Client: My target is a YCII-related domain-containing protein, with this sequence: MYIALLTYTAPETEVDYALPDHSEWVRKQFSKGLFLVCGKGNGAADHVILVRPVLRGKLDAVLASDPFVVRRLARYDVIEFTATRTAQELLAINEAIAS

The starting design is a 94-residue minibinder: PPNLSPEEAAERQREDDASSLKVIAGIIVILQRELAQPGLSIAQYEDIMDMAEILIGMLQSFLDQTAEVKMRIAQLQEILDKAKAKHAAKIAAQ

In silico complex, binder last:
């Protein structure tokens, strides 16, 4: 599974123009069950996204379709990891016990 | 943005498309490698098909349908067709 780190690369005014399109894109990824959590970053990233296990190439294609990326307003950095220990409510994404 | 002339908006779109084209070209290499691997699951073939469809849609939205853009669409269509065939064969083997 993955952590996707979104960092703005353009002025806030340009980001704000694309924000409605980005928000709809995010909603679509949640409705598909691809994104599990999305939150505001407080440091190295502007937003942090927890992504369920999928083929890495699918994640790359989905992120490349983000209106922020298409319009060159932001970039993603991706951390891949194996979810082997999870809280009770997240057992379905535990890669050590989910099968 | 609302402040761009039609000519400025088109030029910005071409710059966005050129940047996306570079990213998509790199992802096509990844897709080709993933599709060539033995022992992919049904879900992994579906992931490859989804990738190919997303990238085709992005390329089809480009302002200029250049020879390179058309070539990349054709490469992705070939990947999609192969992934669909392998997906169907995997389902039939179960």
């Amino acid at each position: 599974m993955y952590i996707a780190l979104l960092t703005y690369t353009a002025p806030e005014t340009e980001v704000d123009y694309a924000l409605p399109d980005h928000s709809e894109w995010v909603r679509k990824q949640f409705s598909k069950g691809l994104f599990l959590v999305c939150g505001k970053g407080n440091g190295a990233a502007d937003h942090v996204i927890l992504v369920r296990p999928v083929l890495r190439g699918k994640l790359d294609a989905v992120l490349a379709s983000d209106p922020f990326v298409v319009r060159r307003l932001a970039r993603y950095d991706v951390i891949e990891f194996t979810a082997t220990r999870t809280a009770q409510e997240l057992l379905a994404i535990n890669e050590a016990i989910a099968s | 943005p609302p402040n761009l002339s039609p000519e400025e908006a088109a030029e910005r779109q071409r710059e966005d498309d050129a940047s996306s084209l570079k990213v998509i070209a790199g992802i096509i290499v990844i897709l080709q490698r993933e599709l060539a691997q033995p022992g992919l699951s049904i879900a992994q073939y579906e992931d490859i098909m989804d990738m190919a469809e997303i990238l085709i849609g992005m390329l089809q939205s480009f302002l200029d349908q250049t020879a390179e853009v058309k070539m990349r669409i054709a490469q992705l269509q070939e990947i999609l067709d192969k992934a669909k065939a392998k997906h169907a064969a995997k389902i039939a083997a179960q």

How does it sit on the target?

Consultant: Every structure and binding effect discussed here is predicted, and none is measured. Two binder helices form most of the interface. On helix 1, Arg12 makes a salt bridge with target Glu14, while Glu15, Asp16 and Ser19 gather around target Arg72. Farther along, Ile27 meets target Asp60, and Glu34 hydrogen-bonds to the backbone of target Gly57.

On helix 2, Gln44 and Ile48 rest against target Leu55, and Asp47 and Asp50 pair with target Lys58. The binder's Met51, Ile54, Leu55 and Met58 line the target helix from Gly57 to Ser65. Its first two prolines lie against target Tyr17.

Client: What does the replacement D16H do in helix 1?

Consultant: The candidate ranks far lower than the start. Binder Asp16 lies against target Arg71 and forms a salt bridge with target Arg72. Histidine gives no reliable pose, so its contacts are unknown, but a mostly neutral ring is probably a poor substitute for an acid beside two arginines.

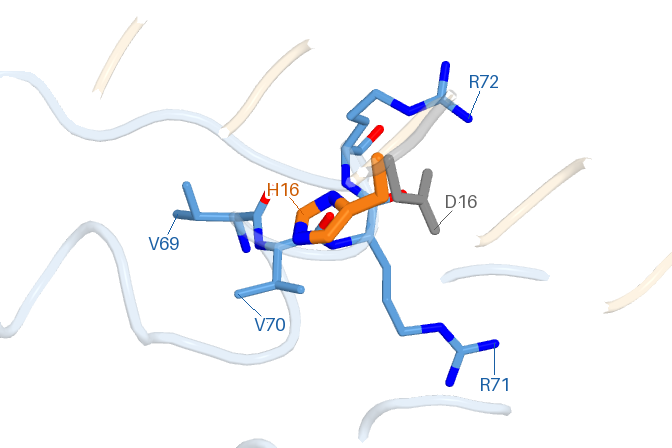
D16H laid onto the earlier design's pose, with the old side chain gray, the new one orange, and target Val69, Val70, Arg71 and Arg72 blue. Only one of the repeated predictions is pictured each time, with dashes for its possible hydrogen bonds; the text counts only contacts that most of the models share.

Client: And S19Y, a turn along that helix?

Consultant: A large predicted loss. The binder's small Ser19 fits against target Arg72, whereas with tyrosine the binder cannot be placed with confidence. The phenol side chain may be hard to accommodate in this design.

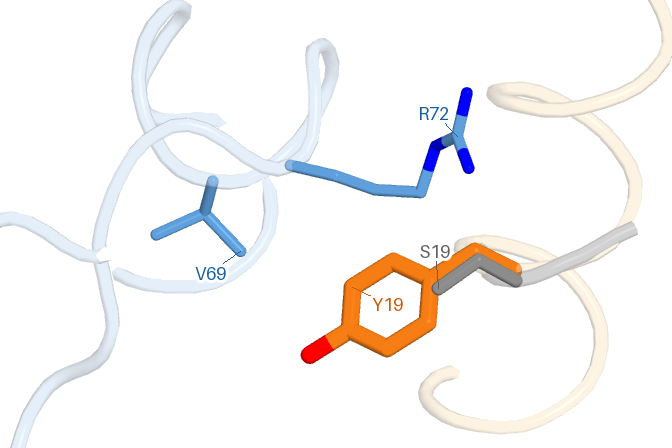
S19Y beside target Val69 and Arg72.

Client: How does M58L fare in helix 2?

Consultant: It ranks far lower than the start. Binder Met58 covers target Ala64 and Ser65, and the leucine candidate has no dependable pose. Both residues are hydrophobic, so methionine's reach and flexibility may be what the shorter, branched leucine lacks.

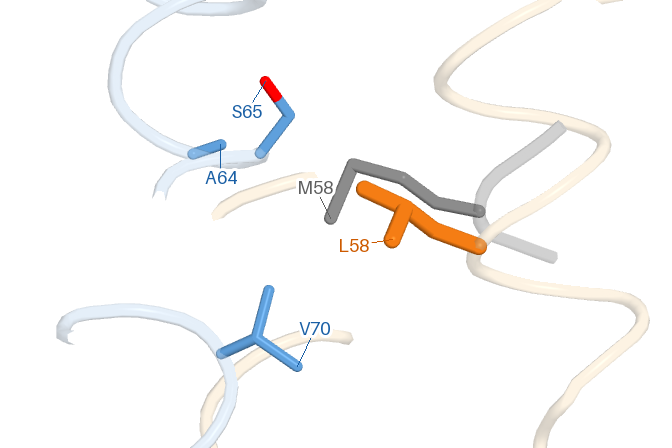
M58L near target Ala64, Ser65 and Val70.

Client: What about I30T in helix 1?

Consultant: That is a large predicted gain, and this candidate becomes the reference, the design that replacements are built on and compared with. Binder Ile30 only grazes target Gly57 and Asp60; threonine grazes these and Arg56. Nearby, binder Ile27 gains target Ala61, binder Leu31 meets target Gly57, and binder Glu34 adds a hydrogen bond to the backbone of target Arg56. Binder Asp47 and Asp50 give up some contact. A smaller, more polar residue may let helix 1 settle more snugly.

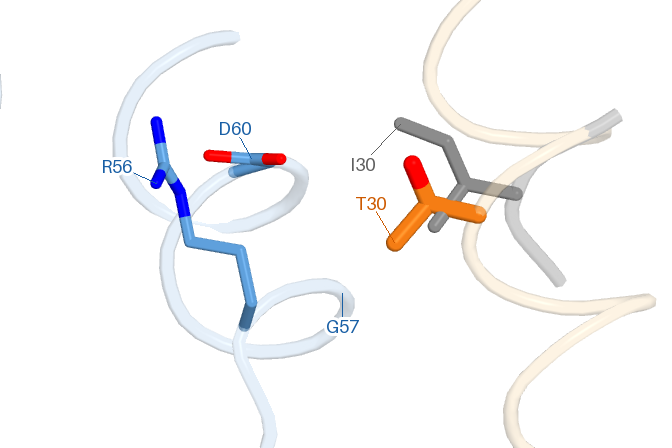
I30T beside target Arg56, Gly57 and Asp60.

Client: With Thr30 carried forward, what does R12E do?

Consultant: It ranks lower than the reference. In helix 1, Arg12 pairs with target Glu14 but sits near the like charge of target Arg72. Glutamate pairs with Arg72 instead, while the new contacts of binder Leu31 and Glu34 disappear and binder Asp47 and Asp50 recover others. The Glu14 pairing seems to be worth more than its substitute.

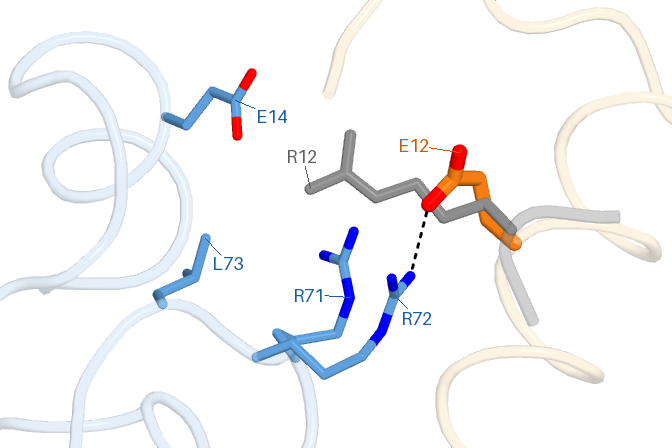
R12E with target Glu14, Arg71, Arg72 and Leu73.

Client: And the neutral R12Q?

Consultant: This is also a predicted loss. Glutamine merely brushes target Arg71 and Arg72, although binder Asp16 gains a salt bridge with that Arg71. Both replacements remove the repulsion and the bridge to target Glu14, which suggests the bridge matters more.

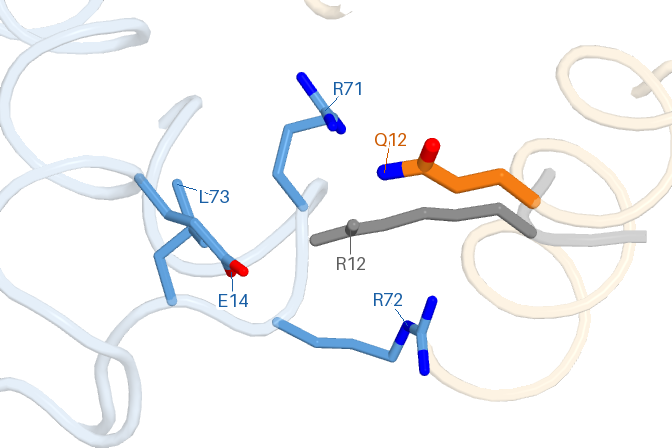
R12Q with target Glu14, Arg71, Arg72 and Leu73.

Client: What comes of D47Y in helix 2?

Consultant: The candidate ranks far lower. Binder Asp47 rests against target Lys58 and pairs with its charge. Tyrosine leaves the pose uncertain, plausibly because it removes that attraction and adds a bulky ring.

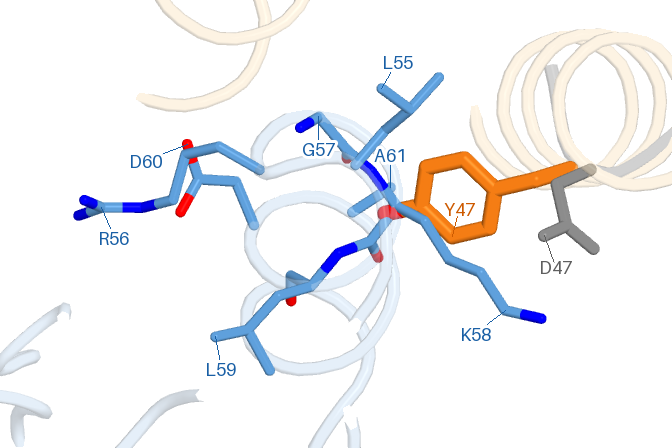
D47Y laid onto the earlier design's pose, beside the target stretch from Leu55 to Ala61.

Client: How does S19F compare, back in helix 1?

Consultant: It ranks about level, so the reference keeps Ser19. Phenylalanine leans on target Arg72 as serine does. Bulk alone therefore cannot explain the tyrosine result. The extra hydroxyl might, but the tyrosine candidate also lacks Thr30, so the comparison is not clean.

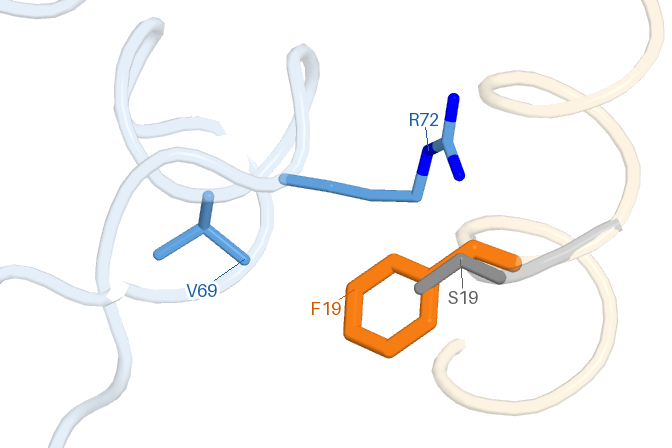
S19F beside target Val69 and Arg72.

Client: What happens with D16E?

Consultant: It brings a large predicted loss. Binder Glu16 still lies against target Arg71 but lacks aspartate's salt bridge with target Arg72. The charge is unchanged, so the extra methylene probably puts the carboxylate in the wrong place. A salt bridge needs suitable geometry as well as opposite charges.

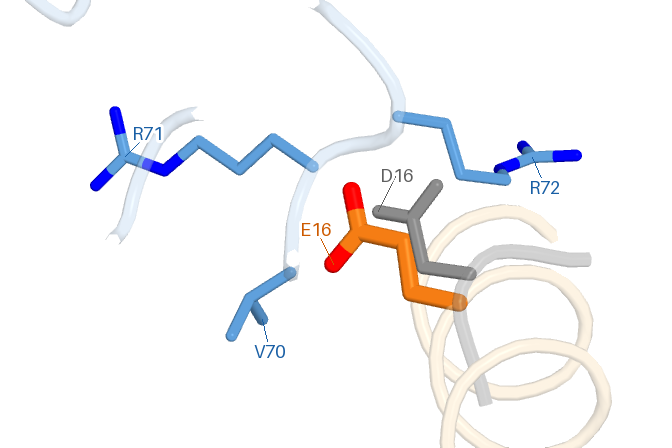
D16E near target Val70, Arg71 and Arg72.

Client: And L55S, in the binder's second helix?

Consultant: That ranks far lower than the reference. Binder Leu55 covers target Ala61, which serine hardly reaches. Binder Leu31 also loses target Gly57, and binder Met51 loses target Val62. Contacts regained by binder Asp47 and Asp50 apparently cannot make up for the thinner hydrophobic packing.

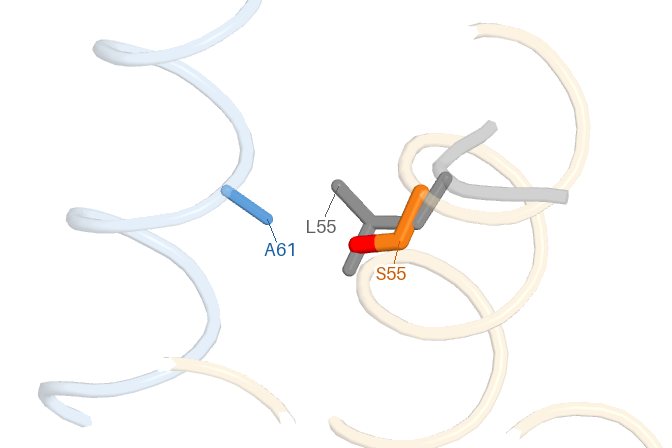
L55S facing target Ala61.

Client: What does D16M do in helix 1?

Consultant: The predicted loss is large, and no trustworthy pose emerges. Methionine has no charge to reproduce the pairing of binder Asp16 with target Arg72. Together with histidine and glutamate, it points to a need for a short acidic side chain here.

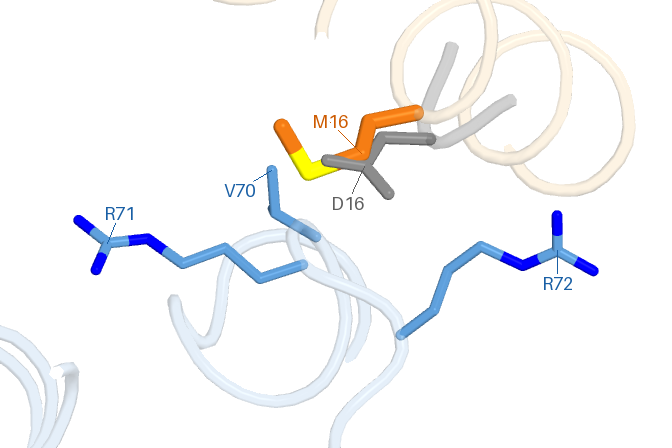
D16M near target Val70, Arg71 and Arg72.

Client: How about I48M in helix 2?

Consultant: It ranks far lower. Methionine sits against target Leu55 just as isoleucine does, and binder Met58 even picks up target Ala64. The contacts do not explain this result.

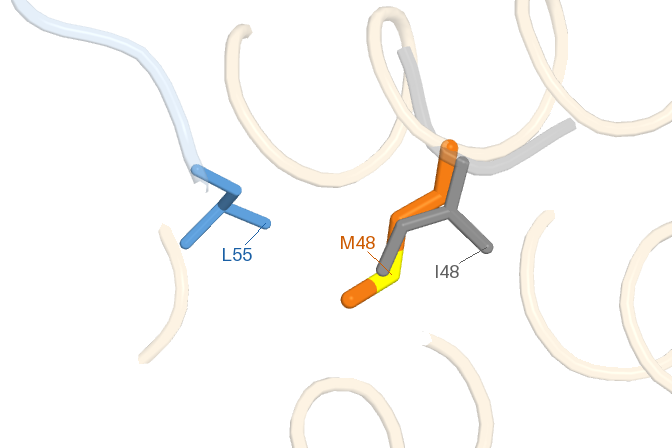
I48M beside target Leu55.

Client: Where does V23I, in helix 1, rank?

Consultant: Higher, and it becomes the reference, carrying Ile23 alongside Thr30. Binder Val23 makes only glancing contact with target Ala64. Isoleucine lightly touches target Val69 as well, and binder Pro1 comes to rest on target Tyr17. The added carbon may fill a little space beside these nonpolar target residues, though the direct contact stays faint.

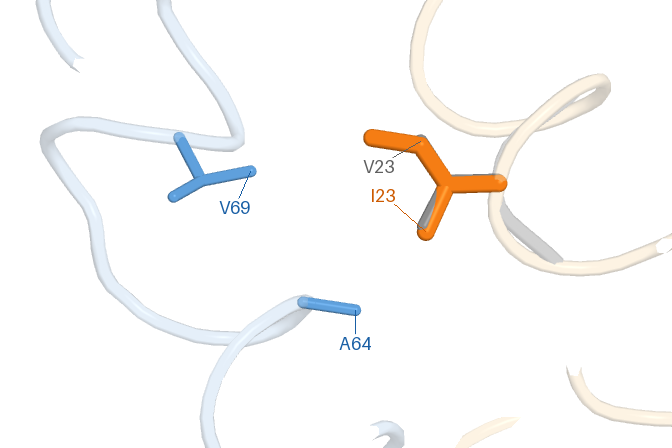
V23I near target Ala64 and Val69.

Client: What about L80Y in helix 3?

Consultant: The ranking is essentially unchanged, and Leu80 stays. Neither leucine nor tyrosine has lasting contact with the target from this binder position, which fits the outcome. Binder Pro1 loses target Tyr17 at no evident cost, so that contact probably counts for little.

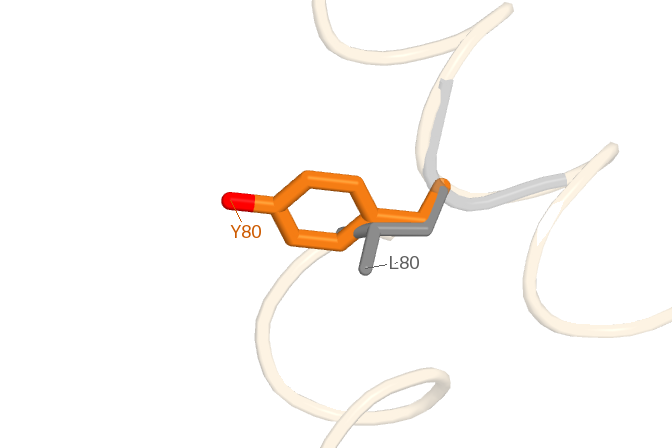
L80Y, with no target residue close enough to be drawn.

Client: And D47W in helix 2?

Consultant: A large predicted loss, with no convincing placement of the binder. Like tyrosine, tryptophan cannot form the salt bridge that binder Asp47 makes with target Lys58. Both are also much larger, so lost charge and added bulk cannot be separated as causes.

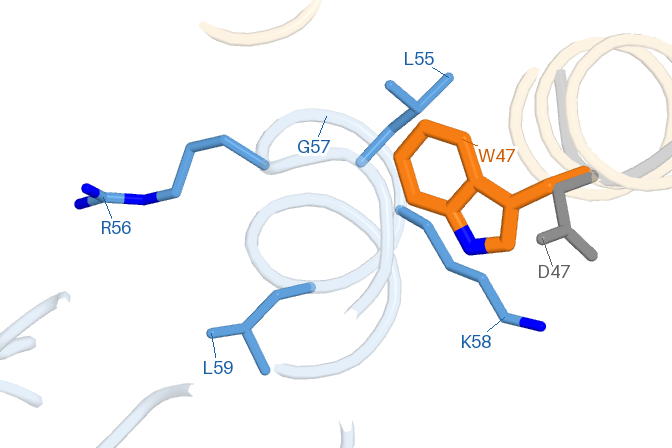
D47W laid onto the earlier design's pose, beside the target stretch from Leu55 to Leu59.

Client: What is the effect of T30K in helix 1?

Consultant: This candidate ranks lower. Where binder Thr30 only skims the surface, lysine forms a salt bridge with target Asp60 but also brings its positive charge near target Arg56. Binder Leu31 loses target Gly57, and binder Glu34 loses its hydrogen bond to the Arg56 backbone, although helix 2 gains contacts. Repulsion and extra length may outweigh the new bridge.

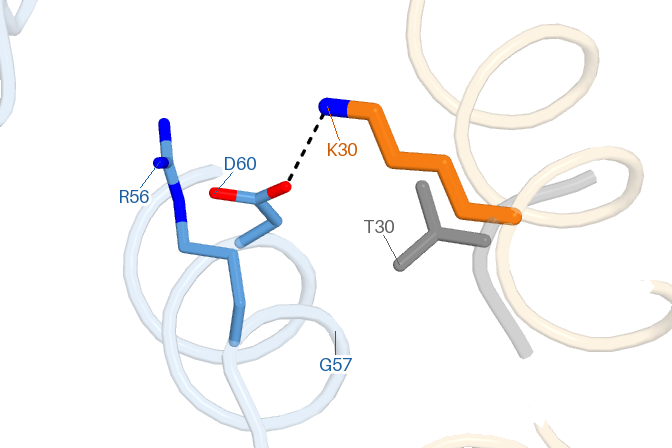
T30K beside target Arg56, Gly57 and Asp60.

Client: How does E15D fare, on the same helix?

Consultant: It comes out about even, and the reference keeps Glu15. Glutamate forms a salt bridge with target Arg72, while the shorter aspartate scarcely reaches it. That bridge appears dispensable, unlike the one from neighbouring binder Asp16 to the same arginine.

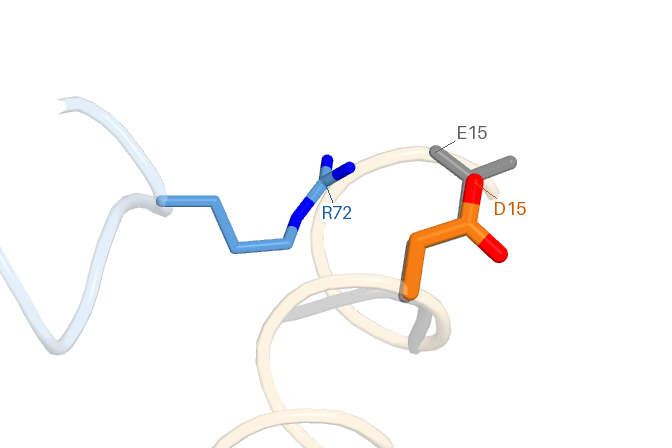
E15D beside target Arg72.

Client: And M51W in helix 2?

Consultant: It ranks far lower. Binder Met51 nestles against target Lys58, Ala61 and Val62, and tryptophan yields no reliable pose. Its rigid double ring is probably too large for a spot that a flexible chain can fit.

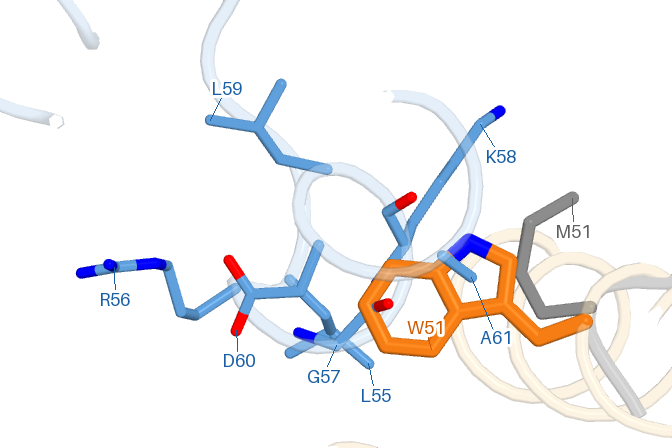
M51W laid onto the earlier design's pose, beside the target stretch from Leu55 to Ala61.

Client: Which design ranks highest overall?

Consultant: The one carrying I30T and V23I, which ranks far higher than the start and has a confidently predicted interface. Its sequence is: PPNLSPEEAAERQREDDASSLKIIAGIIVTLQRELAQPGLSIAQYEDIMDMAEILIGMLQSFLDQTAEVKMRIAQLQEILDKAKAKHAAKIAAQ

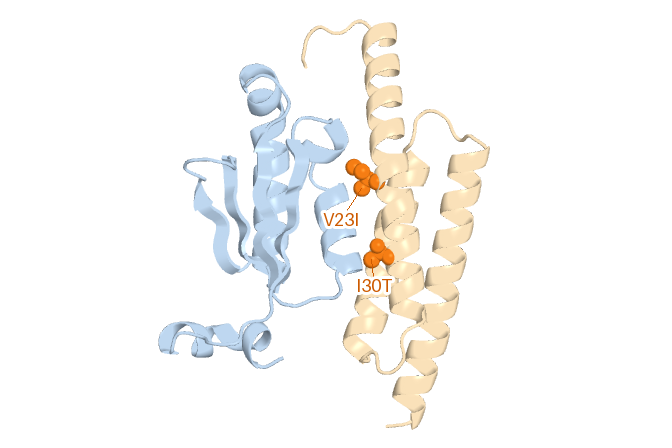
The whole final complex, with the target pale blue, the binder pale orange, and the side chains changed by V23I and I30T as orange spheres.

Client: So what does this target want from a binder?

Consultant: The predictions favor well-placed charges on either side of a hydrophobic strip. The charges are a short acid at binder position 16 for target Arg72, arginine at 12 for target Glu14, and aspartate at 47 for target Lys58. For the strip, they favor flexible methionines at binder positions 51 and 58 and leucine at 55, along the target helix from Lys58 to Ser65, plus the binder's Ile48 against target Leu55. On helix 1, they prefer a small polar threonine at 30, near target Gly57, and isoleucine at 23, near target Ala64 and Val69.

They argue against large aromatics at binder positions 47 and 51, a longer or uncharged residue at 16, and giving up the positive charge at 12. Lysine at 30 and serine at 55 are disfavored too, as are even the mild swaps I48M and M58L. Binder position 15 tolerates aspartate and 80 tolerates tyrosine, while 19 calls for care, accepting phenylalanine in one design but not tyrosine in another.